Q: The target is a YdhG-like domain-containing protein: MADRGSKRSKATSAPPPPPKVKPSPNDSHDVVFFRRHADDDPNELAPGMAELESWPKSVRSKVTAVIAAVAGAPPMRFSGGGYWEAMKGDMKGWFEVRVDGPNREHFRLFCLLDYEAVDDNGDPVGKPYLTIIDGRRKAFKTTISAAEYAKVSALGDEYKRRNPRSVV

The starting binder is a nanobody: QVQLQESGGGLVQAGGSLRLSCAASGYTVSKYNNAWYRQAPGKEREFVAAIFRGGSTFYADSVKGRFTISRDNAKNTVYLQMNSLKPEDTAVYYCAAFNFTGFRLNIYWGQGTQVTVSS

Structure prediction before any mutation:
Amino acid sequence: MADRGSKRSKATSAPPPPPKVKPSPNDSHDVVFFRRHADDDPNELAPGMAELESWPKSVRSKVTAVIAAVAGAPPMRFSGGGYWEAMKGDMKGWFEVRVDGPNREHFRLFCLLDYEAVDDNGDPVGKPYLTIIDGRRKAFKTTISAAEYAKVSALGDEYKRRNPRSVV
Amino acid sequence: QVQLQESGGGLVQAGGSLRLSCAASGYTVSKYNNAWYRQAPGKEREFVAAIFRGGSTFYADSVKGRFTISRDNAKNTVYLQMNSLKPEDTAVYYCAAFNFTGFRLNIYWGQGTQVTVSS
């Protein structure tokens, strides 16, 4: 936030800006996509965005609608239909959007909830992030391999190593 | 400018029914995702129901089978039909609309309408 440029001129007298505070898990979240920093990927790929754009239109519509509904609630307290799940095991701390699509396929979007993001001044951002890191599609009755999960987790580590976060 | 105005809240006995309305202006309800949330005193806001641009709906587990979200495109209005109401449904109910500009999520909120369910 860090914001000497806010609409201060609207007030009749401007009190000092309040102290910056970290966002709460109970706030609505801003939805952002992880974008690889140029030092890590000269193409600055946004892997979750690229996956989502490649998916059938009906799946994209449902996934984005689920994300919007989740971001509006506290995401940790969202319930309904199995569309949003906390992950377990080696992916503990991650969340996934789960939808089915045509042709007997499952679609998964992998997300992190981020309460530590800062702006260019090093101050906490105003709302927590629901960060979309990556996605996968798979046929029914198959599993995403441990190697594929490791790739997702490594992107999550890359995301967390920079602050301000590299996002779109 | 997107604006949402809830109405239809009030006092109702347990087991009763109530229909909330969310009149929208500045956008077409069929082209947005629409949802209802609620917040009881001293509790966090919680998701209730959504109707998506494509017409799909989904519900919080606590209301599934009792509540129905719908929309009327001619009146540009989203509804929440609430049946078999329980005292734990007492809350301020908020209408919301969502869209994406590119990949940026925009959420627009109504001001809320009180629902009180007496035992």
């Amino acid at each position: 936030m860090a914001d000497r440029g806010s609409k201060r001129s609207k007030a009749t007298s401007a009190p000092p800006p309040p102290p910056k505070v970290k966002p709460s898990p109970n706030d609505s979240h801003d939805v952002v996509f992880f974008r690889r920093h140029a030092d890590d990927d000269p193409n600055e790929l946004a892997p979750g965005m690229a996956e989502l754009e490649s998916w059938p239109k009906s799946v994209r519509s449902k996934v984005t609608a689920v994300i919007a509904a989740v971001a509006g609630a506290p995401p940790m307290r969202f319930s309904g239909g199995g569309y949003w799940e906390a992950m377990k095991g080696d992916m503990k701390g991650w969340f996934e959007v789960r939808v089915d699509g045509p042709n007997r396929e499952h679609f998964r979007l992998f997300c992190l909830l981020d309460y530590e993001a800062v702006d260019d001044n090093g101050d906490p951002v105003g709302k927590p992030y629901l960060t979309i890191i990556d996605g996968r599609r798979k046929a029914f009755k198959t599993t995403i391999s441990a190697a594929e999960y490791a790739k997702v987790s490594a992107l999550g580590d890359e995301y967390k190593r920079r602050n301000p976060r590299s996002v779109v | 400018q997107v604006q949402l105005q809830e109405s239809g809240g009030g006092l109702v006995q347990a087991g009763g029914s109530l229909r909330l309305s969310c009149a929208a202006s500045g956008y077409t309800v069929s082209k947005y995702n629409n949802a209802w949330y609620r917040q009881a005193p001293g509790k966090e806001r919680e998701f209730v129901a959504a109707i998506f641009r494509g017409g799909s709906t989904f519900y919080a587990d606590s209301v599934k089978g009792r509540f129905t979200i719908s929309r009327d495109n001619a009146k540009n209005t989203v509804y929440l039909q609430m049946n078999s109401l329980k005292p734990e449904d007492t809350a301020v109910y908020y209408c919301a609309a969502f869209n994406f500009t590119g990949f940026r999520l925009n959420i627009y909120w109504g001001q809320g309408t009180q629902v009180t369910v007496s035992s």

Where do they meet?

A: The site spans the target's helical face around A65 and A69, the loops around F78 and Y83, and a patch containing strand residues V31 and F33. Numbering runs sequentially along each chain, not by an antibody scheme. All structures and binding outcomes here are computed, not measured.

Q: Each trial alters the best design so far, the template. Briefly: F52→Y with T101→E, and binding?

A: The pair impairs predicted binding. Binder F52, in CDR2, rests on target A65, while T101, in CDR3, has no lasting contact. The variant cannot be placed reliably, so contacts cannot say which edit hurts.

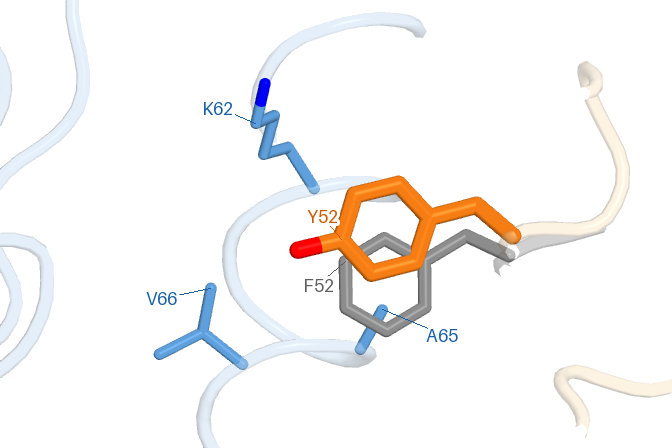
F52→Y laid onto the earlier pose near K62, A65 and V66, with the old side chain gray, the new orange and target residues blue. Each close-up shows one of several predicted models, with close polar atoms joined by dashes; the text follows the consensus of the predictions, so the two can differ.

Q: How would F58→L change engagement with the target?

A: It greatly strengthens predicted engagement and joins the template. In CDR2, F58 lies against target V66, F78 and Y83. Leucine keeps F78 and Y83 and trades V66 for G80 as the pose shifts. A smaller, nonplanar hydrophobe may fit this loop better.

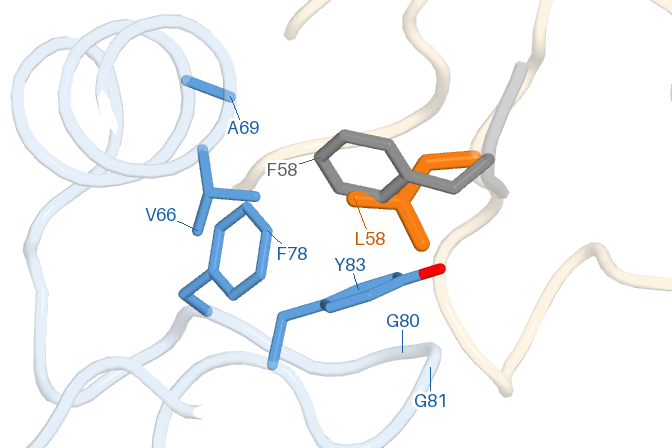
F58→L beside target V66, F78, G80 and Y83.

Q: Could I107→V give a tighter hold?

A: No, a much looser hold is predicted. In CDR3, I107 grazes target A68, A71 and G72, whereas the shorter valine makes no lasting contact. The pose shifts: binder N33 and Y37 gain hydrogen bonds, but Y37 loses packing against target A73, and binder E44 against N26 and R77. Reach at 107 may help seat the binder.

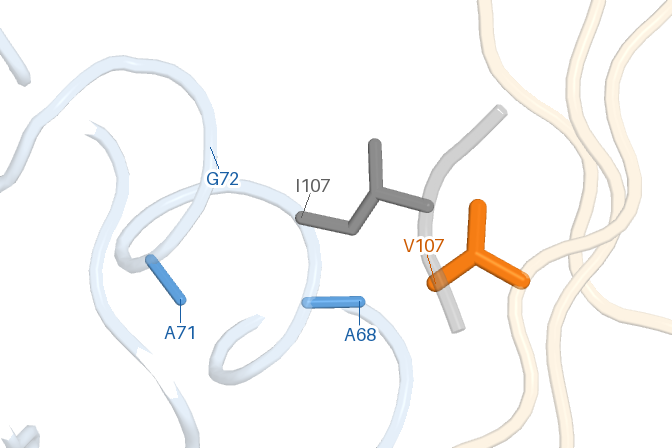
I107→V near target A68, A71 and G72.

Q: If the template acquires F100→Y and L105→Y, which direction would binding move?

A: Sharply downward, by prediction. These CDR3 positions keep their target partners, T64 for 100 and V31 and A68 for 105, but the pose shifts. Added bulk and hydroxyls may suit this largely nonpolar surface poorly, though neither edit can be blamed alone.

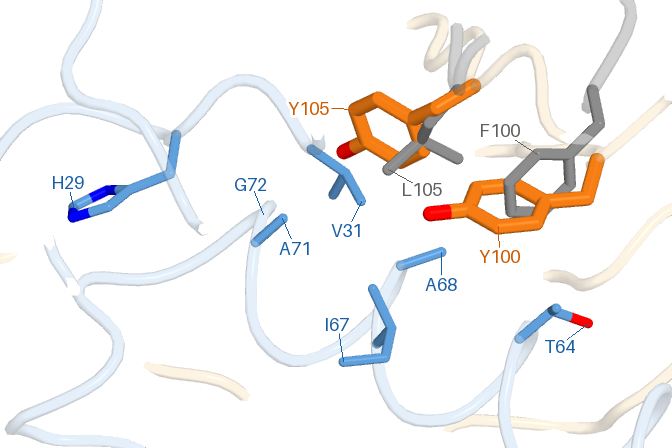
F100→Y and L105→Y near target V31, T64 and A68.

Q: Does N33→D make the binder stickier?

A: No, it is predicted to be about equally sticky, so N33 stays. This CDR1 asparagine brushes target A65. The similarly sized aspartate packs against it, with no evident benefit.

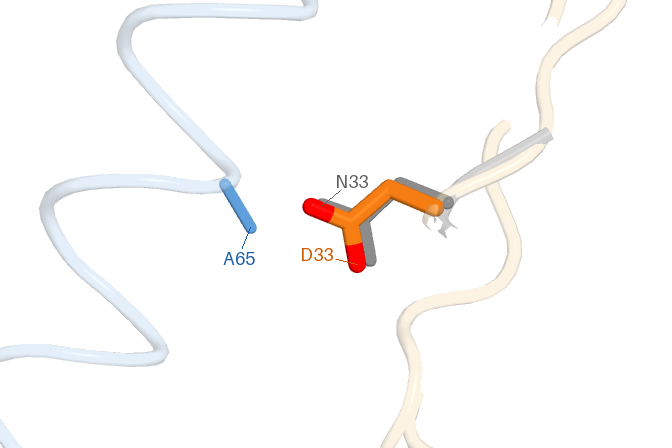
N33→D beside target A65.

Q: Does F52→Y with Y108→V make the association less stable?

A: Yes, the modelled association becomes far less stable. Tyrosine 52 keeps phenylalanine's contacts with target K62 and A65 and adds S61, while CDR3 position 108 has no persistent contact either way. Binder E44 and D61 even gain hydrogen bonds. The contacts do not explain the drop, and either edit could be responsible.

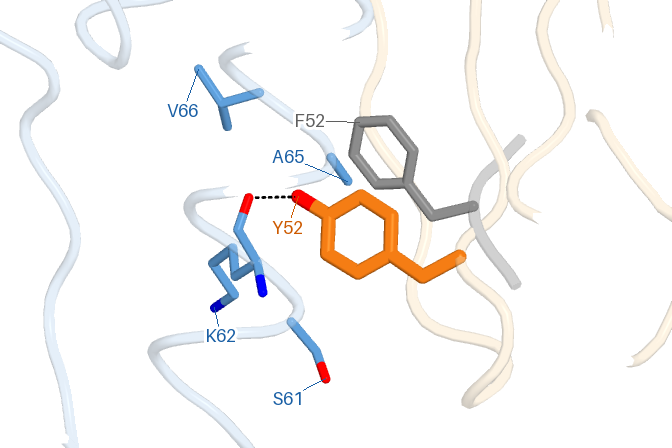
F52→Y near target S61, K62 and A65.

Q: Briefly: F98→Y and binding?

A: Essentially no predicted effect, so F98 stays. Either ring at this CDR3 position covers target A68 and A69, and the hydroxyl seems to add nothing.

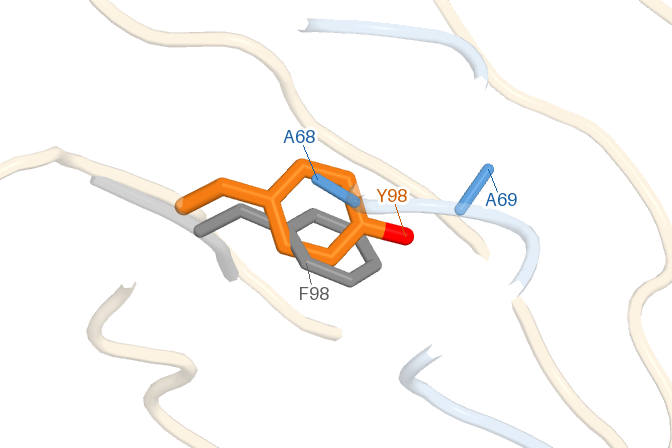
F98→Y beside target A68 and A69.

Q: How would I107→F change engagement?

A: It strengthens computed engagement and enters the template. Where isoleucine only skims target A68, A71 and G72, phenylalanine settles onto G72. Glycine leaves the backbone exposed, plausibly offering a good seat for a flat ring, and the benefit of reach fits the loss with valine.

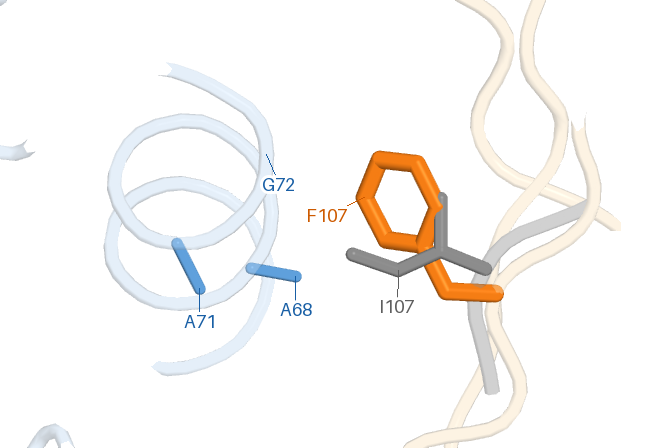
I107→F near target A68, A71 and G72.

Q: Could F103→G tighten the hold?

A: No, a far looser hold is expected. In CDR3, F103 nestles against target F33, M49, L52 and E53. Glycine gives up that mostly hydrophobic packing and may also make the loop floppier. Binder F100 meanwhile trades target A68 for V31.

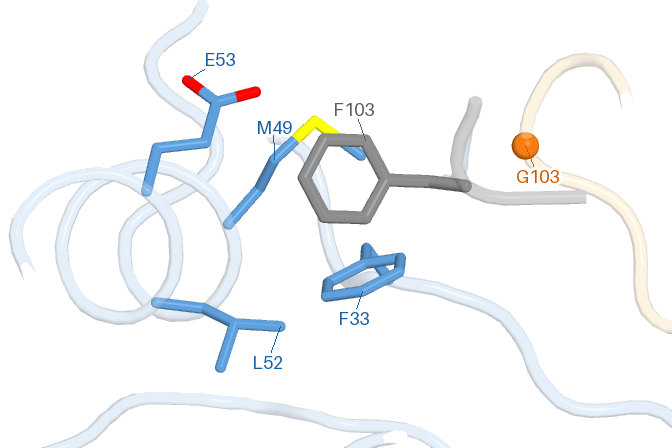
F103→G near target F33, M49, L52 and E53.

Q: If the template acquires F103→D, which way would binding move?

A: Steeply downward, the prediction says. Aspartate still touches target F33 and M49 but loses L52 and E53, and binder F100 loses target A68. A short, charged side chain probably fares badly among hydrophobes and near the acidic E53.

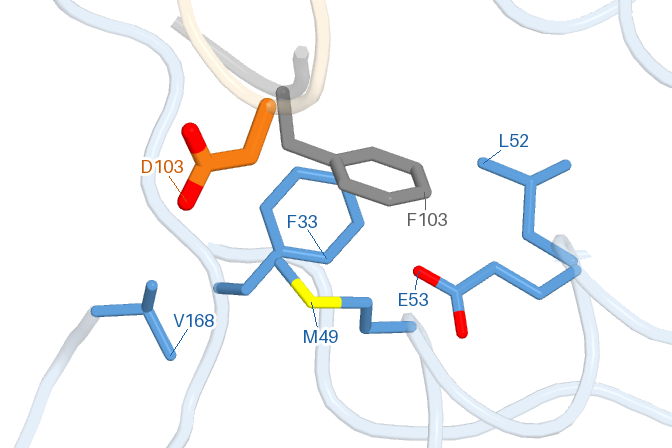
F103→D near target F33, M49, L52 and E53.

Q: Do F100→W and F103→Y make the binder stickier?

A: Yes, it is predicted to be stickier, and both join the template. F100 touches target T64 and A68; tryptophan leaves A68, spans V31, F33 and T64, and hydrogen-bonds to the T64 backbone. Tyrosine 103 keeps F33, M49 and E53, loses L52, and hydrogen-bonds to E53. Each combines aromatic packing with a polar bond, but their shares of the gain are unknown.

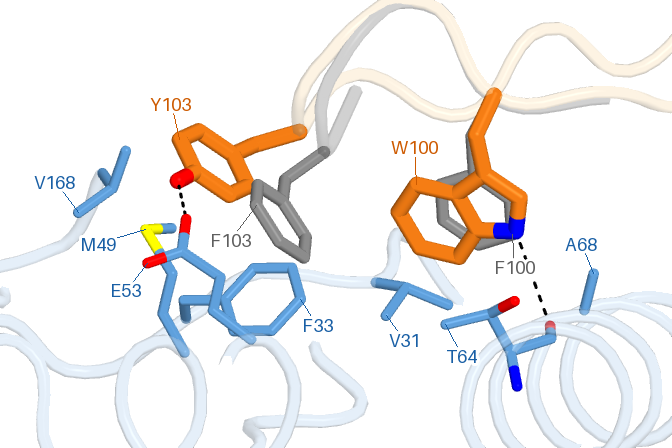
F100→W and F103→Y among target V31, F33, M49, E53 and T64.

Q: Does Y59→T make the association less stable?

A: No, predicted stability is about the same, and Y59 stays. This CDR2 tyrosine only brushes target S79, G80 and G81, and threonine still brushes S79 and G80, so little seems to depend on the ring. Binder Y103 loses its packing against target E53 without evident cost.

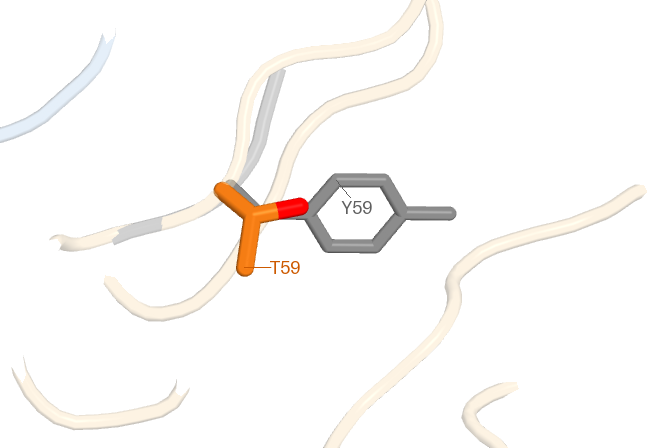
Y59→T, with no target residue close enough to draw.

Q: Briefly: F52→I and binding?

A: It impairs predicted binding. Isoleucine retains target K62 and A65, but binder L58 loses F78 and G80, binder D61 rearranges its hydrogen bonds to that loop, and F107 gains target A68. Replacing the flat ring with a branched side chain may disturb how CDR2 sits.

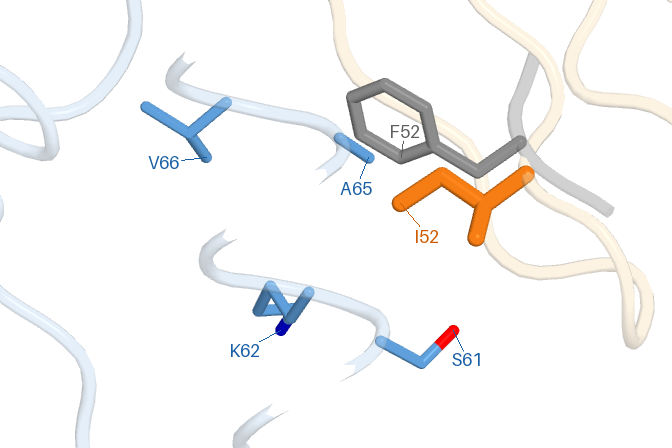
F52→I near target K62 and A65.

Q: How would N33→D together with F52→I change engagement?

A: The pair weakens modelled engagement. Position 33 only grazes target A65 either way. Isoleucine again keeps K62 and A65 while binder L58 loses F78 and G80, although W100 gains target I67 and F107 gains A68. Given the single edits, F52→I is the likelier cause.

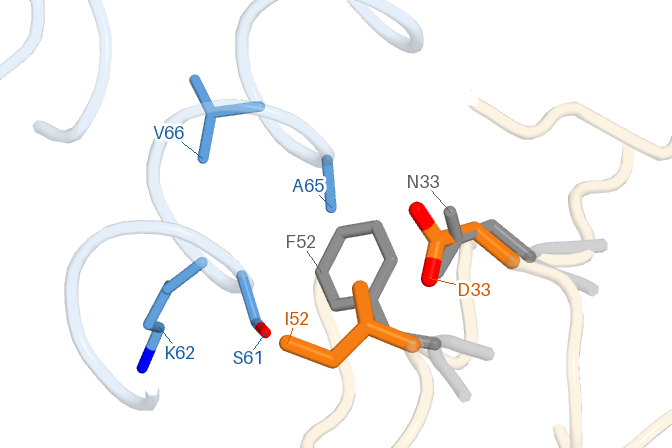
N33→D and F52→I near target S61, K62 and A65.

Q: Could W100→L give a tighter hold?

A: No, a looser hold is predicted. Leucine keeps target V31 and T64 but loses F33 and, lacking the indole NH, the bond to the T64 backbone. Binder E44, F47 and D61 also lose contacts. Tryptophan's breadth and its hydrogen bond may both matter.

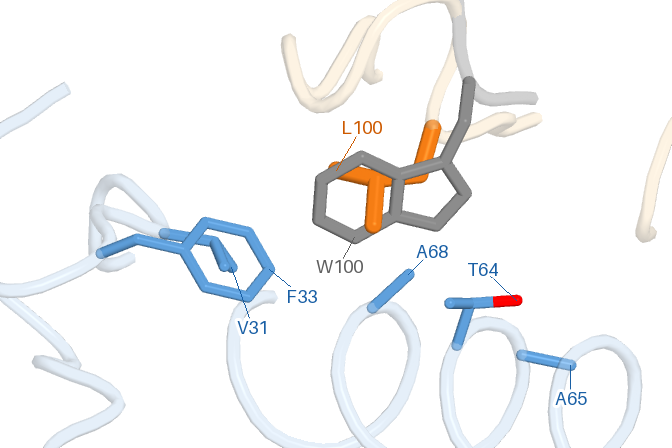
W100→L near target V31, F33 and T64.

Q: If the template acquires L58→F, where would binding go?

A: Far downward, as computed. Phenylalanine keeps target F78 and Y83 but loses G80, while binder F107 gains A68. The preference for leucine thus survives the CDR3 changes, again suggesting a better fit to the loop.

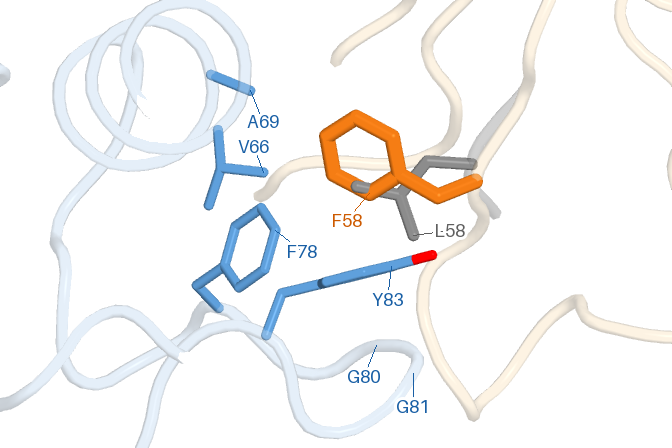
L58→F beside target F78, G80 and Y83.

Q: Does N99→R make the binder stickier?

A: No, about equally sticky by prediction, so N99 stays. Neither side chain at this CDR3 position holds a target contact, so the new charge apparently finds no partner. Binder Y103 loses packing against target E53, again without evident cost.

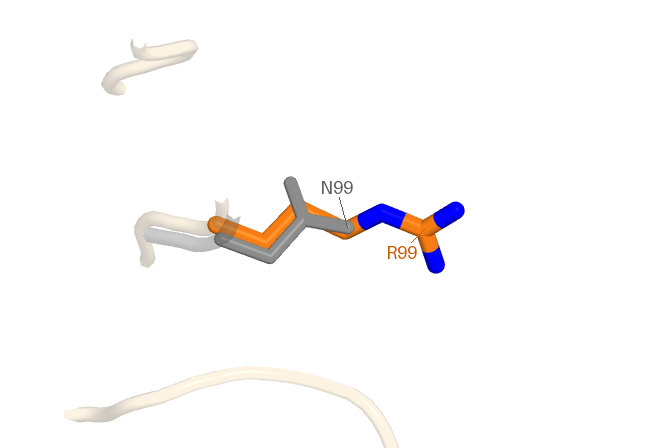
N99→R, with no target residue near enough to draw.

Q: Which design comes out best overall?

A: The one carrying F58→L, F100→W, F103→Y and I107→F, predicted to bind far better than the start, with a confidently modelled interface: QVQLQESGGGLVQAGGSLRLSCAASGYTVSKYNNAWYRQAPGKEREFVAAIFRGGSTLYADSVKGRFTISRDNAKNTVYLQMNSLKPEDTAVYYCAAFNWTGYRLNFYWGQGTQVTVSS

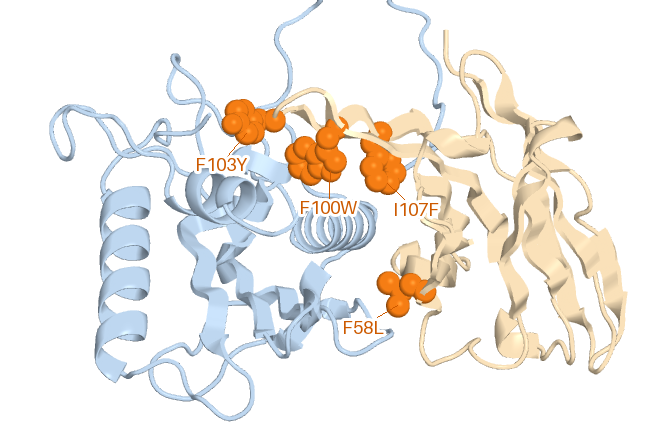
The final complex, target pale blue and binder pale orange, with side chains that differ from the start as orange spheres.

Q: What does this target want from a binder?

A: The predictions favor aromatic side chains in CDR3: tryptophan at 100 to span target V31, F33 and T64, a ring at 103 against F33 and M49, where tyrosine can also bond to E53, and phenylalanine at 107 over G72. In CDR2 they favor leucine at 58 against the F78 loop and phenylalanine at 52 against K62 and A65.

Binder F98 and L105 cover the target's A68 region. Framework Y37, R45 and D61 supply hydrogen bonds, E44 forms a salt bridge with target R77, and F47 and W109 add packing, though no trial varies these framework positions.

The predictions argue against glycine or aspartate at 103, valine at 107, leucine at 100, phenylalanine at 58 and isoleucine at 52. Tyrosine at 52, 100 or 105 is suspect, but appears only in paired edits. N33→D, Y59→T, F98→Y and N99→R make little predicted difference.